# Mutating an antibody against a Phyllobacterium DUF982 protein

An arginine on a helix of the target, a DUF982 domain-containing protein from Phyllobacterium, stood out in the binding site. Heavy-chain loops of the starting antibody Fv both packed against it and hydrogen-bonded to it. All structures and binding outcomes described here were predicted by computer, not measured.

Target sequence: MDDVPFQSLVLRPARRGKPRHVSSVGQALAFLKNDWTHKQGPACLRAKLTCTGALEGHFSPVEARAAFLDALLDAGIRVEEGNTTFMETLTNTLRAVRE

Starting antibody: VH: EVQLVESGGGLIQPGGSLRLSCVVSGFTSDNFLDSWIRQAPGKGLEWVSVIISSRLIAYADSVKGRFTISRDSSQNTLYLQMNSLRAEDTAVYYCARVDDYGHAWGQGTLVTVSS VL: DIQMTQSPSPLSASVGDRVTITCQASQDIFKDLNWYQQKPGKAPKLLIHDATSLQAGVPSRFSGSGSGTDFTFTISSLQPEDIATYYCQQLSGIPFTFGGGTKVEIK

In silico complex, binder last:
């Protein structure tokens, strides 16, 4: 499956630690599968299914990002929208259109 | 705890249509997703459809284009519209909900497609 | 489509036996696998989610293990009420396929 970029999310730890950046559907899915330490509730399940479906071409990456964000907020994980440089934004937009 | 009750099954000829309903009652959360699963007599379980949200719906290939999953505005009734029914659609149809309190299935409703 | 192969089917065992059911996926599904119990004439019931996590209210004699492609469901000491058909289901890729089922019977 080819990864699909989206506008970055910055995950902030509850205590001291470095923020984690997630900027693609593949990174979001990897976080949900490998790094998820919270309850495996329906919001987490929706995010996993939506990200999987987006990588398989069933759903849009915008929907996958929204489902991932909903899971983070449901789990009480602090999230900030990341800033994307002009060149990163242009590159991501061109890749999404061509793919 | 949530309870699900399916209805709308019955005997129908090939090419016909049926609409199944699944009424959700009891305590449920705002976080949920719903599915239809079927089981042909004497056979195993087969996934049919999932509704993650009004925009995020998927179907098994065997039913795509013929079946439509939906919910009413209250989100407490799940539907499966079944068109162009075939003999191989004969099964007990179960609805299921995953919410913050658990994973629940209905008792099933039998659909028989026979001439 | 991800193929799910369950074995054995059927399975006969005595009360008190350790029962082991396996499920093999045709590709890596990580831990995205559920186990269900279906008693005759009843709807399926979720026992284990995410390969290893026991659903609330499910007796501790039930367990699951594995990741990737090979998964195991175990009943540590078979009880008469455990007579049922057991199914795995993968939730890693659409369509969310089930295994063929394992009917557990008492000798």

Numbering runs sequentially along each chain. Antibody residues are marked heavy or light, and unmarked ones, such as that arginine, Arg46, belong to the target. Each variant was built on the best design so far and compared with it, and only predicted improvements were carried forward.

## Heavy N31Y

Heavy Asn31, in CDR-H1, rested against Pro42 and hydrogen-bonded to Arg46 and Asp74. Tyrosine here was predicted to weaken binding greatly, and no reliable pose emerged. Its long aromatic side chain probably could not reproduce the close polar contacts of a compact amide.

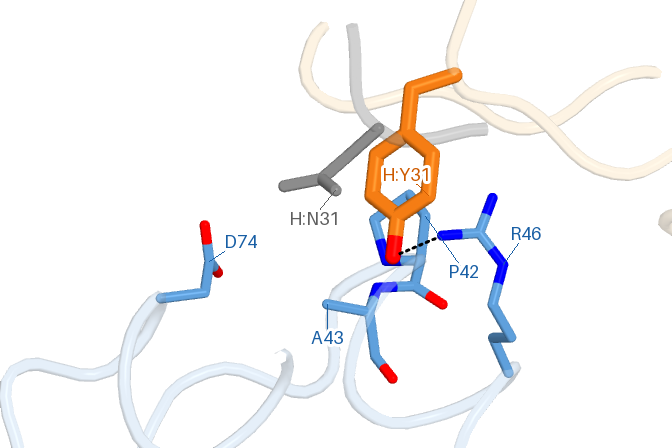
Heavy N31Y, with the old side chain gray, the new one orange, and target Pro42, Ala43, Arg46 and Asp74 blue. Throughout, dashed lines are the polar contacts of just the one model drawn; the text goes by what most predictions agree on, which may be fewer bonds.

## Heavy L33A

Further along CDR-H1, heavy Leu33 packed against Leu45 and Arg46. Trimming it to alanine weakened predicted binding sharply and left the pose uncertain. A lone methyl group likely fell short of the nonpolar surface that leucine had covered.

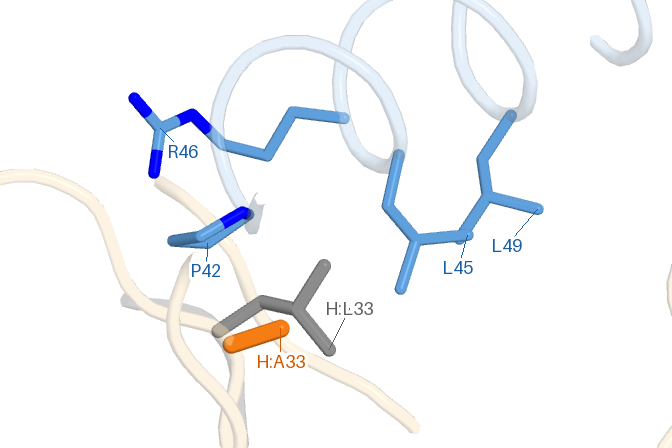
Heavy L33A laid onto the earlier pose, with target Pro42, Leu45, Arg46 and Leu49.

## Heavy N31W + light I94R

This variant replaced heavy Asn31, the partner of Pro42, Arg46 and Asp74, and light Ile94 of CDR-L3, which touched His58 and Phe59 and bonded to Glu56 through its backbone. The pair was predicted to weaken binding.

Heavy Trp31 lay against Arg46 and light Arg94 formed a salt bridge with Glu56, but the antibody shifted. Although heavy Asp100 gained a salt bridge to Arg46, heavy Phe32 and heavy Leu33 lost their hold on the helix. The new contacts apparently did not repay that loss.

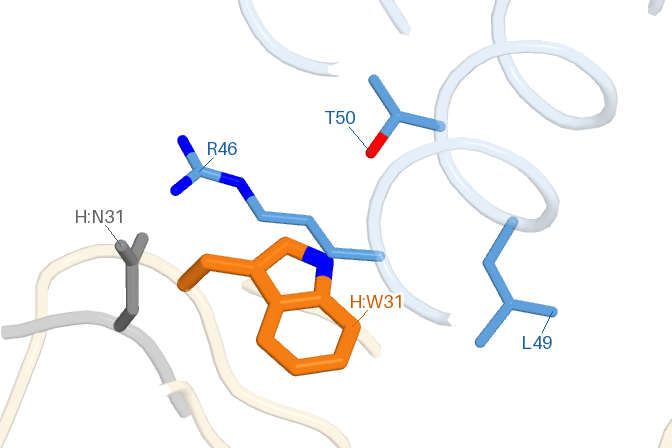
Heavy N31W near target Arg46, Leu49 and Thr50, with the old antibody laid onto the new pose.

## Heavy I57L

Heavy Ile57, in CDR-H2, only grazed Phe59. With its isomer leucine, binding was predicted to be much weaker, and the antibody could not be placed reliably. So faint a contact does not explain this; isoleucine may have supported the loop's shape.

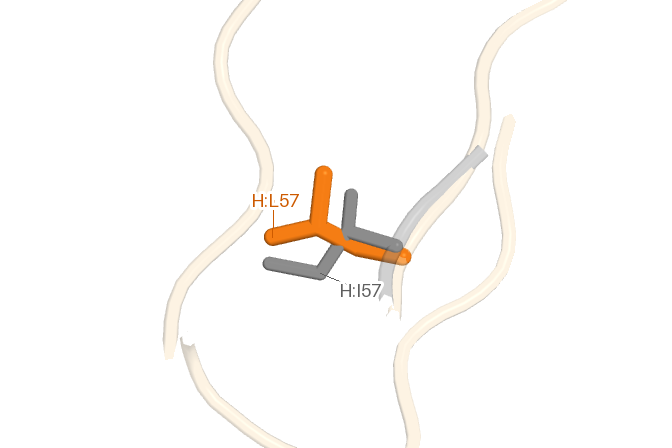
Heavy I57L laid onto the earlier pose, with no target residue near enough to draw.

## Heavy D99V + light L91M

Heavy Asp99 in CDR-H3 brushed Pro42, and light Leu91 in CDR-L3 brushed Leu49. Together, the mutations weakened predicted binding. Heavy Val99 and light Met91 scarcely reached Pro42 and Leu45, respectively, while the hydrogen bonds from heavy Asn31 to Asp74 and heavy Phe32 to Arg46 disappeared. The cost seemed indirect and could not be assigned to either mutation.

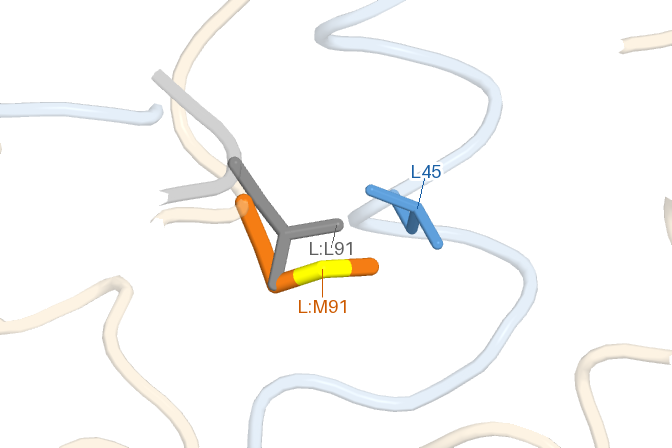
Light L91M beside target Leu45, with the old antibody laid onto the new pose.

## Heavy I52V

In CDR-H2, heavy Ile52 leaned on Arg46. Valine, one carbon smaller, was predicted to weaken binding severely and gave no dependable pose. The position may have needed a longer nonpolar side chain to reach the helix.

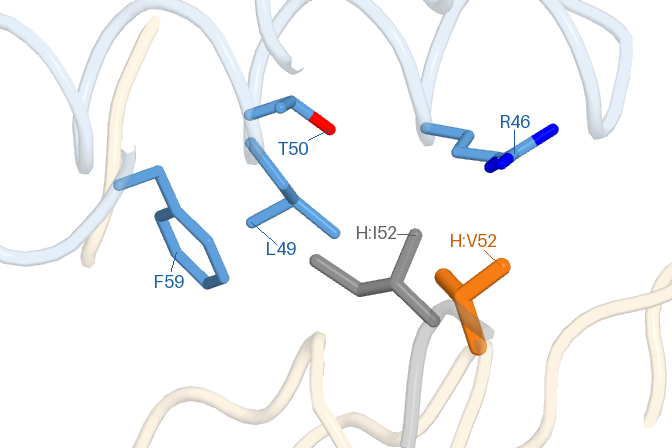
Heavy I52V with target Arg46, Leu49, Thr50 and Phe59.

## Heavy L33Y + light D32S

Heavy Leu33 covered Leu45 and Arg46, while light Asp32 in CDR-L1 formed salt bridges with Lys33 and Lys48. Predicted binding became far weaker when both were replaced, and the pose was unresolved. Tyrosine may have crowded the helix, and serine lacked the charge to match the lysines, but these effects were not separated.

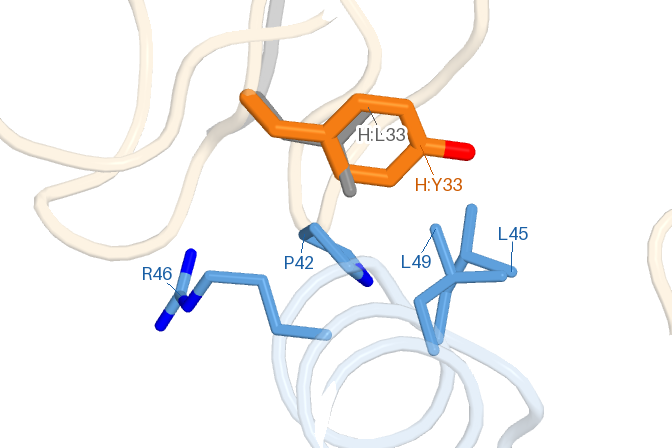
Heavy L33Y laid onto the earlier pose, with target Pro42, Leu45, Arg46 and Leu49.

## Heavy N31Y + heavy I52N

Both original residues met Arg46, heavy Asn31 by hydrogen bonding and heavy Ile52 by packing. The combination was predicted to weaken binding greatly, with no trustworthy pose. Since heavy N31Y had done the same alone, this revealed little about a polar residue at heavy position 52.

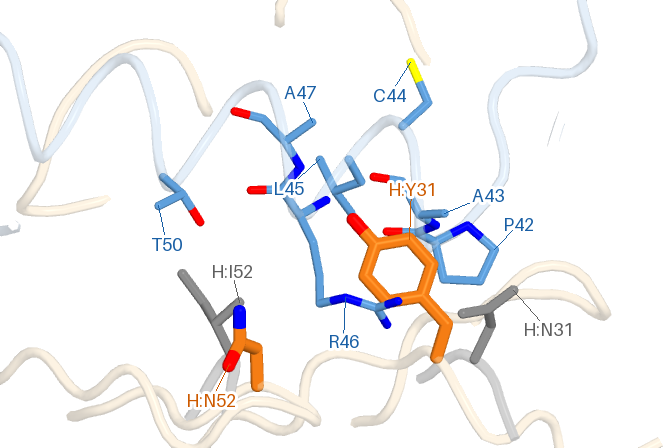
Heavy N31Y + heavy I52N laid onto the earlier pose, with target Pro42 through Ala47 and Thr50.

## Light I94H

Light Ile94 sat against His58 and Phe59, its backbone bonded to Glu56. Histidine substantially weakened modelled binding, and no clear pose was found. Its polar ring was perhaps a poor substitute for isoleucine's hydrophobic surface.

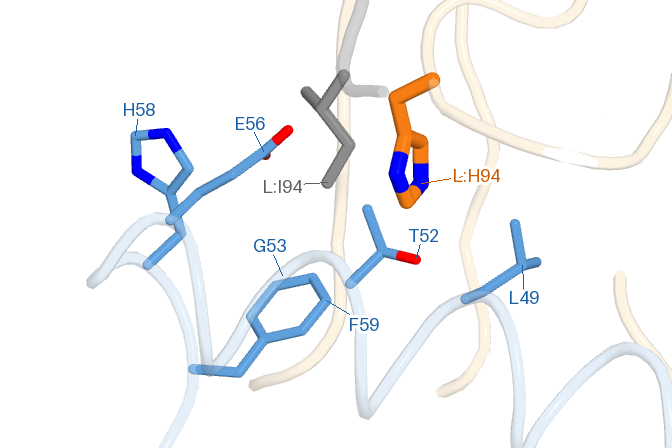
Light I94H with target Leu49, Thr52, Gly53, Glu56, His58 and Phe59.

## Heavy F32Q

Heavy Phe32, in CDR-H1, hydrogen-bonded to Arg46 through its backbone. Glutamine was predicted to weaken binding by a wide margin. It hardly touched Arg46, heavy Asn31 lost Pro42 and Asp74, and heavy Asp100 also left Pro42. The aromatic ring had probably braced the loop: even a backbone contact can depend on the side chain.

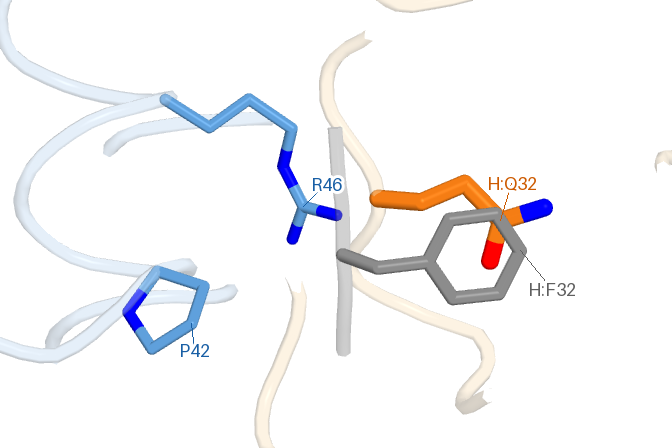
Heavy F32Q beside target Pro42 and Arg46.

## Light S92Y

Light Ser92, in CDR-L3, made only glancing contact with Lys33, Thr52 and Glu56. Much weaker binding was predicted with tyrosine, and the complex had no convincing arrangement. There was likely too little room for a large ring.

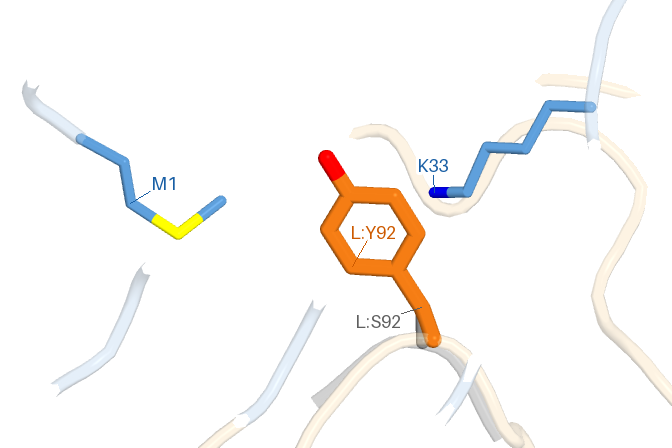
Light S92Y laid onto the earlier pose, near target Met1 and Lys33.

## Heavy D99E

This mutation kept the charge of heavy Asp99, at the fringe of Pro42, but lengthened its side chain. It was predicted to weaken binding. Glutamate still only skimmed Pro42, and CDR-H1 lost the same hydrogen bonds as in the variant containing heavy D99V. Aspartate's particular shape may therefore have helped position the neighbouring loops.

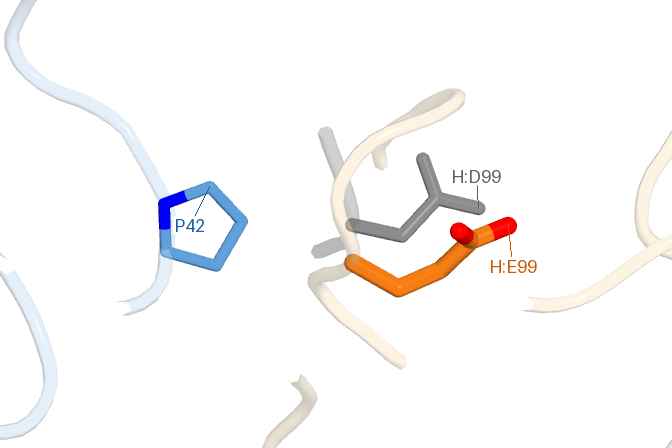
Heavy D99E next to target Pro42.

## Heavy D100M

Heavy Asp100, in CDR-H3, touched Pro42 and made a backbone hydrogen bond to Lys39, but lay near the similarly charged Asp74. Methionine weakened predicted binding drastically, leaving no credible pose. Any relief of repulsion was seemingly outweighed, perhaps by altered loop geometry. The starting antibody remained the best design so far.

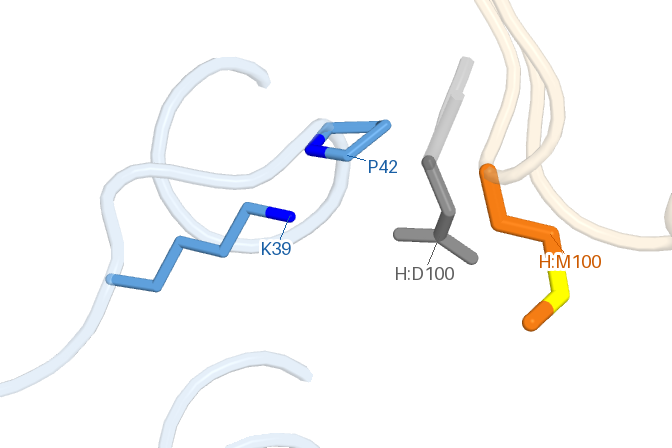
Heavy D100M with target Lys39 and Pro42.

## Light S92A

Here light Ser92, on the edge of Lys33, Thr52 and Glu56, lost its hydroxyl. The mutation was predicted to strengthen binding and was carried forward. Alanine itself only grazed Thr52 and Glu56, but heavy Ile52 gained contact with Leu49. A small nonpolar residue may have let the interface settle more closely.

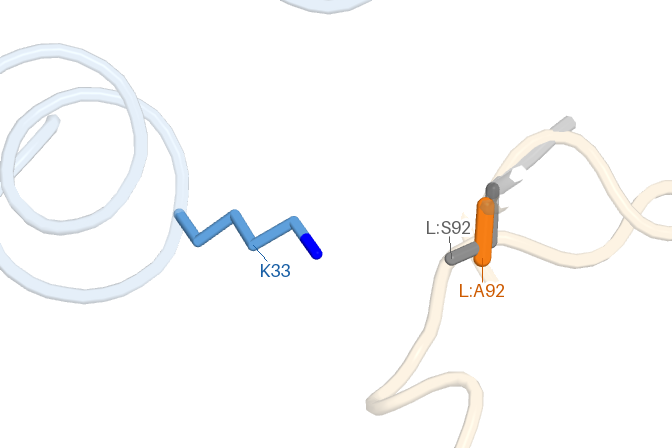
Light S92A near target Lys33.

## Light I94K

In the design now carrying light S92A, light Ile94 touched His58 and kept its backbone bond to Glu56. Lysine was predicted to weaken binding greatly, and the pose became unreliable. Despite the nearby glutamate, this patch appeared to prefer hydrophobic packing to a positive charge.

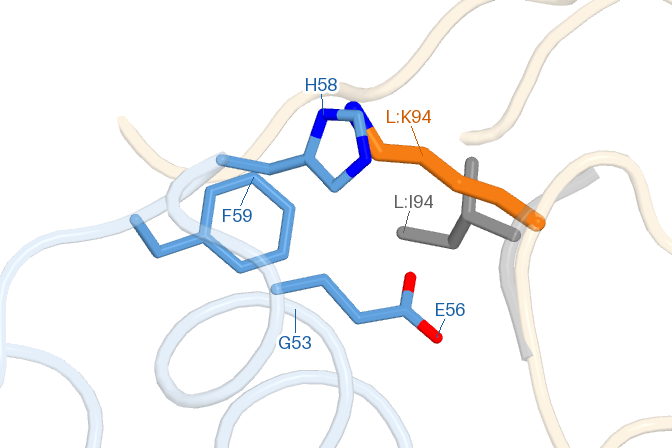
Light I94K laid onto the earlier pose, with target Gly53, Glu56, His58 and Phe59.

## Heavy I52L

Heavy Ile52 now contacted Arg46, Leu49 and Phe59. Leucine strengthened predicted binding and joined light S92A in the best design so far. It kept those contacts, reached Thr50 and added a backbone hydrogen bond to Arg46. Moving the side-chain branch outward, without losing bulk as valine had, probably improved the fit against the helix.

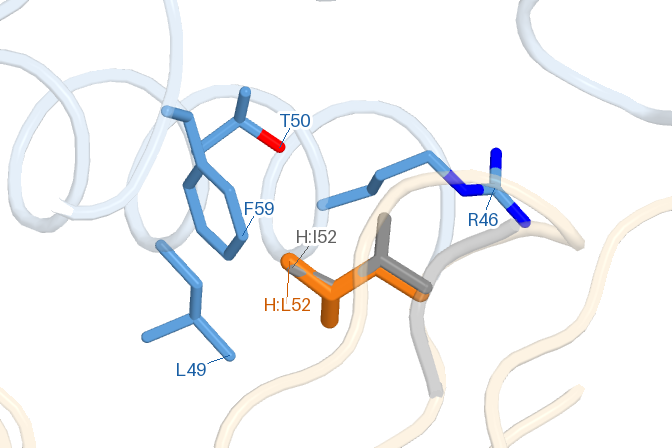
Heavy I52L with target Arg46, Leu49, Thr50 and Phe59.

## Heavy L56V + light I94Y

Heavy Leu56 in CDR-H2 lay against Thr50, Phe59 and Glu63, while light Ile94 met His58 and Glu56. The pair was predicted to strengthen binding, and both mutations were kept.

Light Tyr94 spread over Thr52, Gly53, Glu56, His58 and Phe59, retained the backbone bond to Glu56, and hydrogen-bonded to the backbone of Leu49. Heavy Val56 gave up Thr50, and heavy Ala58 gained Phe59. Elsewhere, heavy Leu52 stopped packing against Arg46, heavy Asn31 left Ala43, and heavy Asp100 lost its bond to Lys39. Tyrosine's broad ring and distant hydroxyl plausibly suited the space beside a glycine, though neither mutation was tested alone.

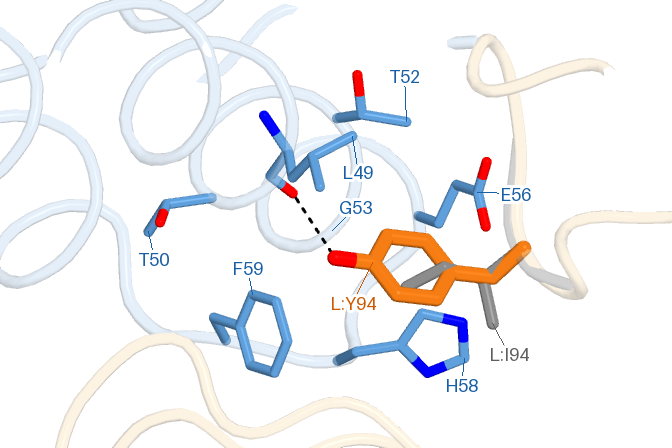
Light I94Y with target Leu49, Thr50, Thr52, Gly53, Glu56, His58 and Phe59.

## Heavy V98Y

Heavy Val98, in CDR-H3, nestled against Pro42 and Leu45. Tyrosine left predicted binding essentially unchanged, so valine stayed. The new residue kept both contacts, added Gly41 and hydrogen-bonded to the backbone of Gln40. The cost of accommodating a larger, more polar group may have cancelled those gains.

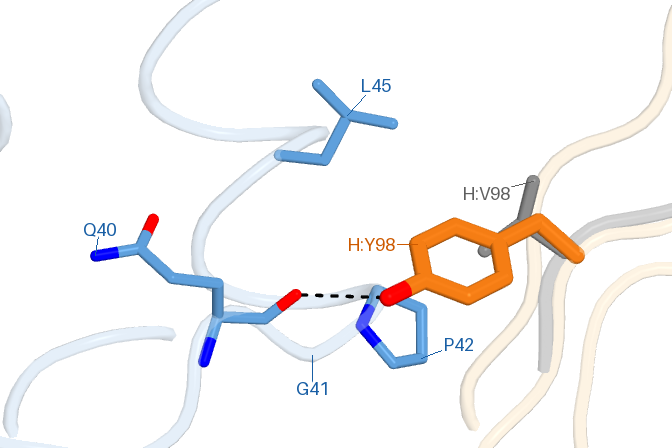
Heavy V98Y with target Gln40, Gly41, Pro42 and Leu45.

## Heavy I52L + heavy L56V + light S92A + light I94Y

The best design overall carried these mutations. It was predicted to bind far more strongly than the starting antibody, with a confidently modelled interface.

Final antibody: VH: EVQLVESGGGLIQPGGSLRLSCVVSGFTSDNFLDSWIRQAPGKGLEWVSVILSSRVIAYADSVKGRFTISRDSSQNTLYLQMNSLRAEDTAVYYCARVDDYGHAWGQGTLVTVSS VL: DIQMTQSPSPLSASVGDRVTITCQASQDIFKDLNWYQQKPGKAPKLLIHDATSLQAGVPSRFSGSGSGTDFTFTISSLQPEDIATYYCQQLAGYPFTFGGGTKVEIK

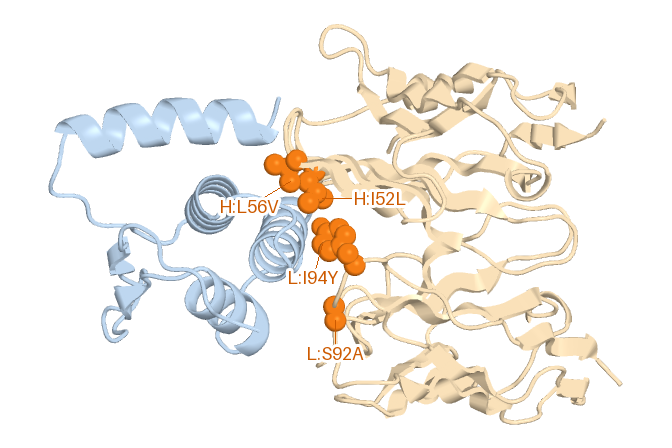
The whole final complex, with the target pale blue, the antibody pale orange and the mutated side chains as orange spheres.

## What the predictions favored

Around Arg46, the predictions favored an intact CDR-H1: a compact amide at heavy Asn31, an aromatic ring at heavy Phe32 and aliphatic packing from heavy Leu33. Beside them, heavy Leu52 covered Leu49 and Thr50, light Phe96 also met Leu49, and heavy Val98 sufficed for Pro42 and Leu45. In the final model, heavy Asp30, heavy Ser53 and heavy Ser54 also reached Arg98, Val97 and Glu99, respectively, though no variant tested those positions.

On the light chain, the favored design offered acidic side chains to the target's lysines, with light Asp32 meeting Lys33 and Lys48 and light Asp50 meeting Lys48. Light position 92 did best with a small alanine. The patch from Thr52 to Phe59 was best served by light Tyr94, introduced together with heavy Val56.

The predictions argued against bulky rings at heavy position 31 or light position 92, smaller side chains at heavy positions 33 and 52, and histidine or positive charge at light position 94. They also favored preserving heavy Ile57, heavy Asp99 and heavy Asp100, whose modest or imperfect contacts may have concealed a role in shaping the loops.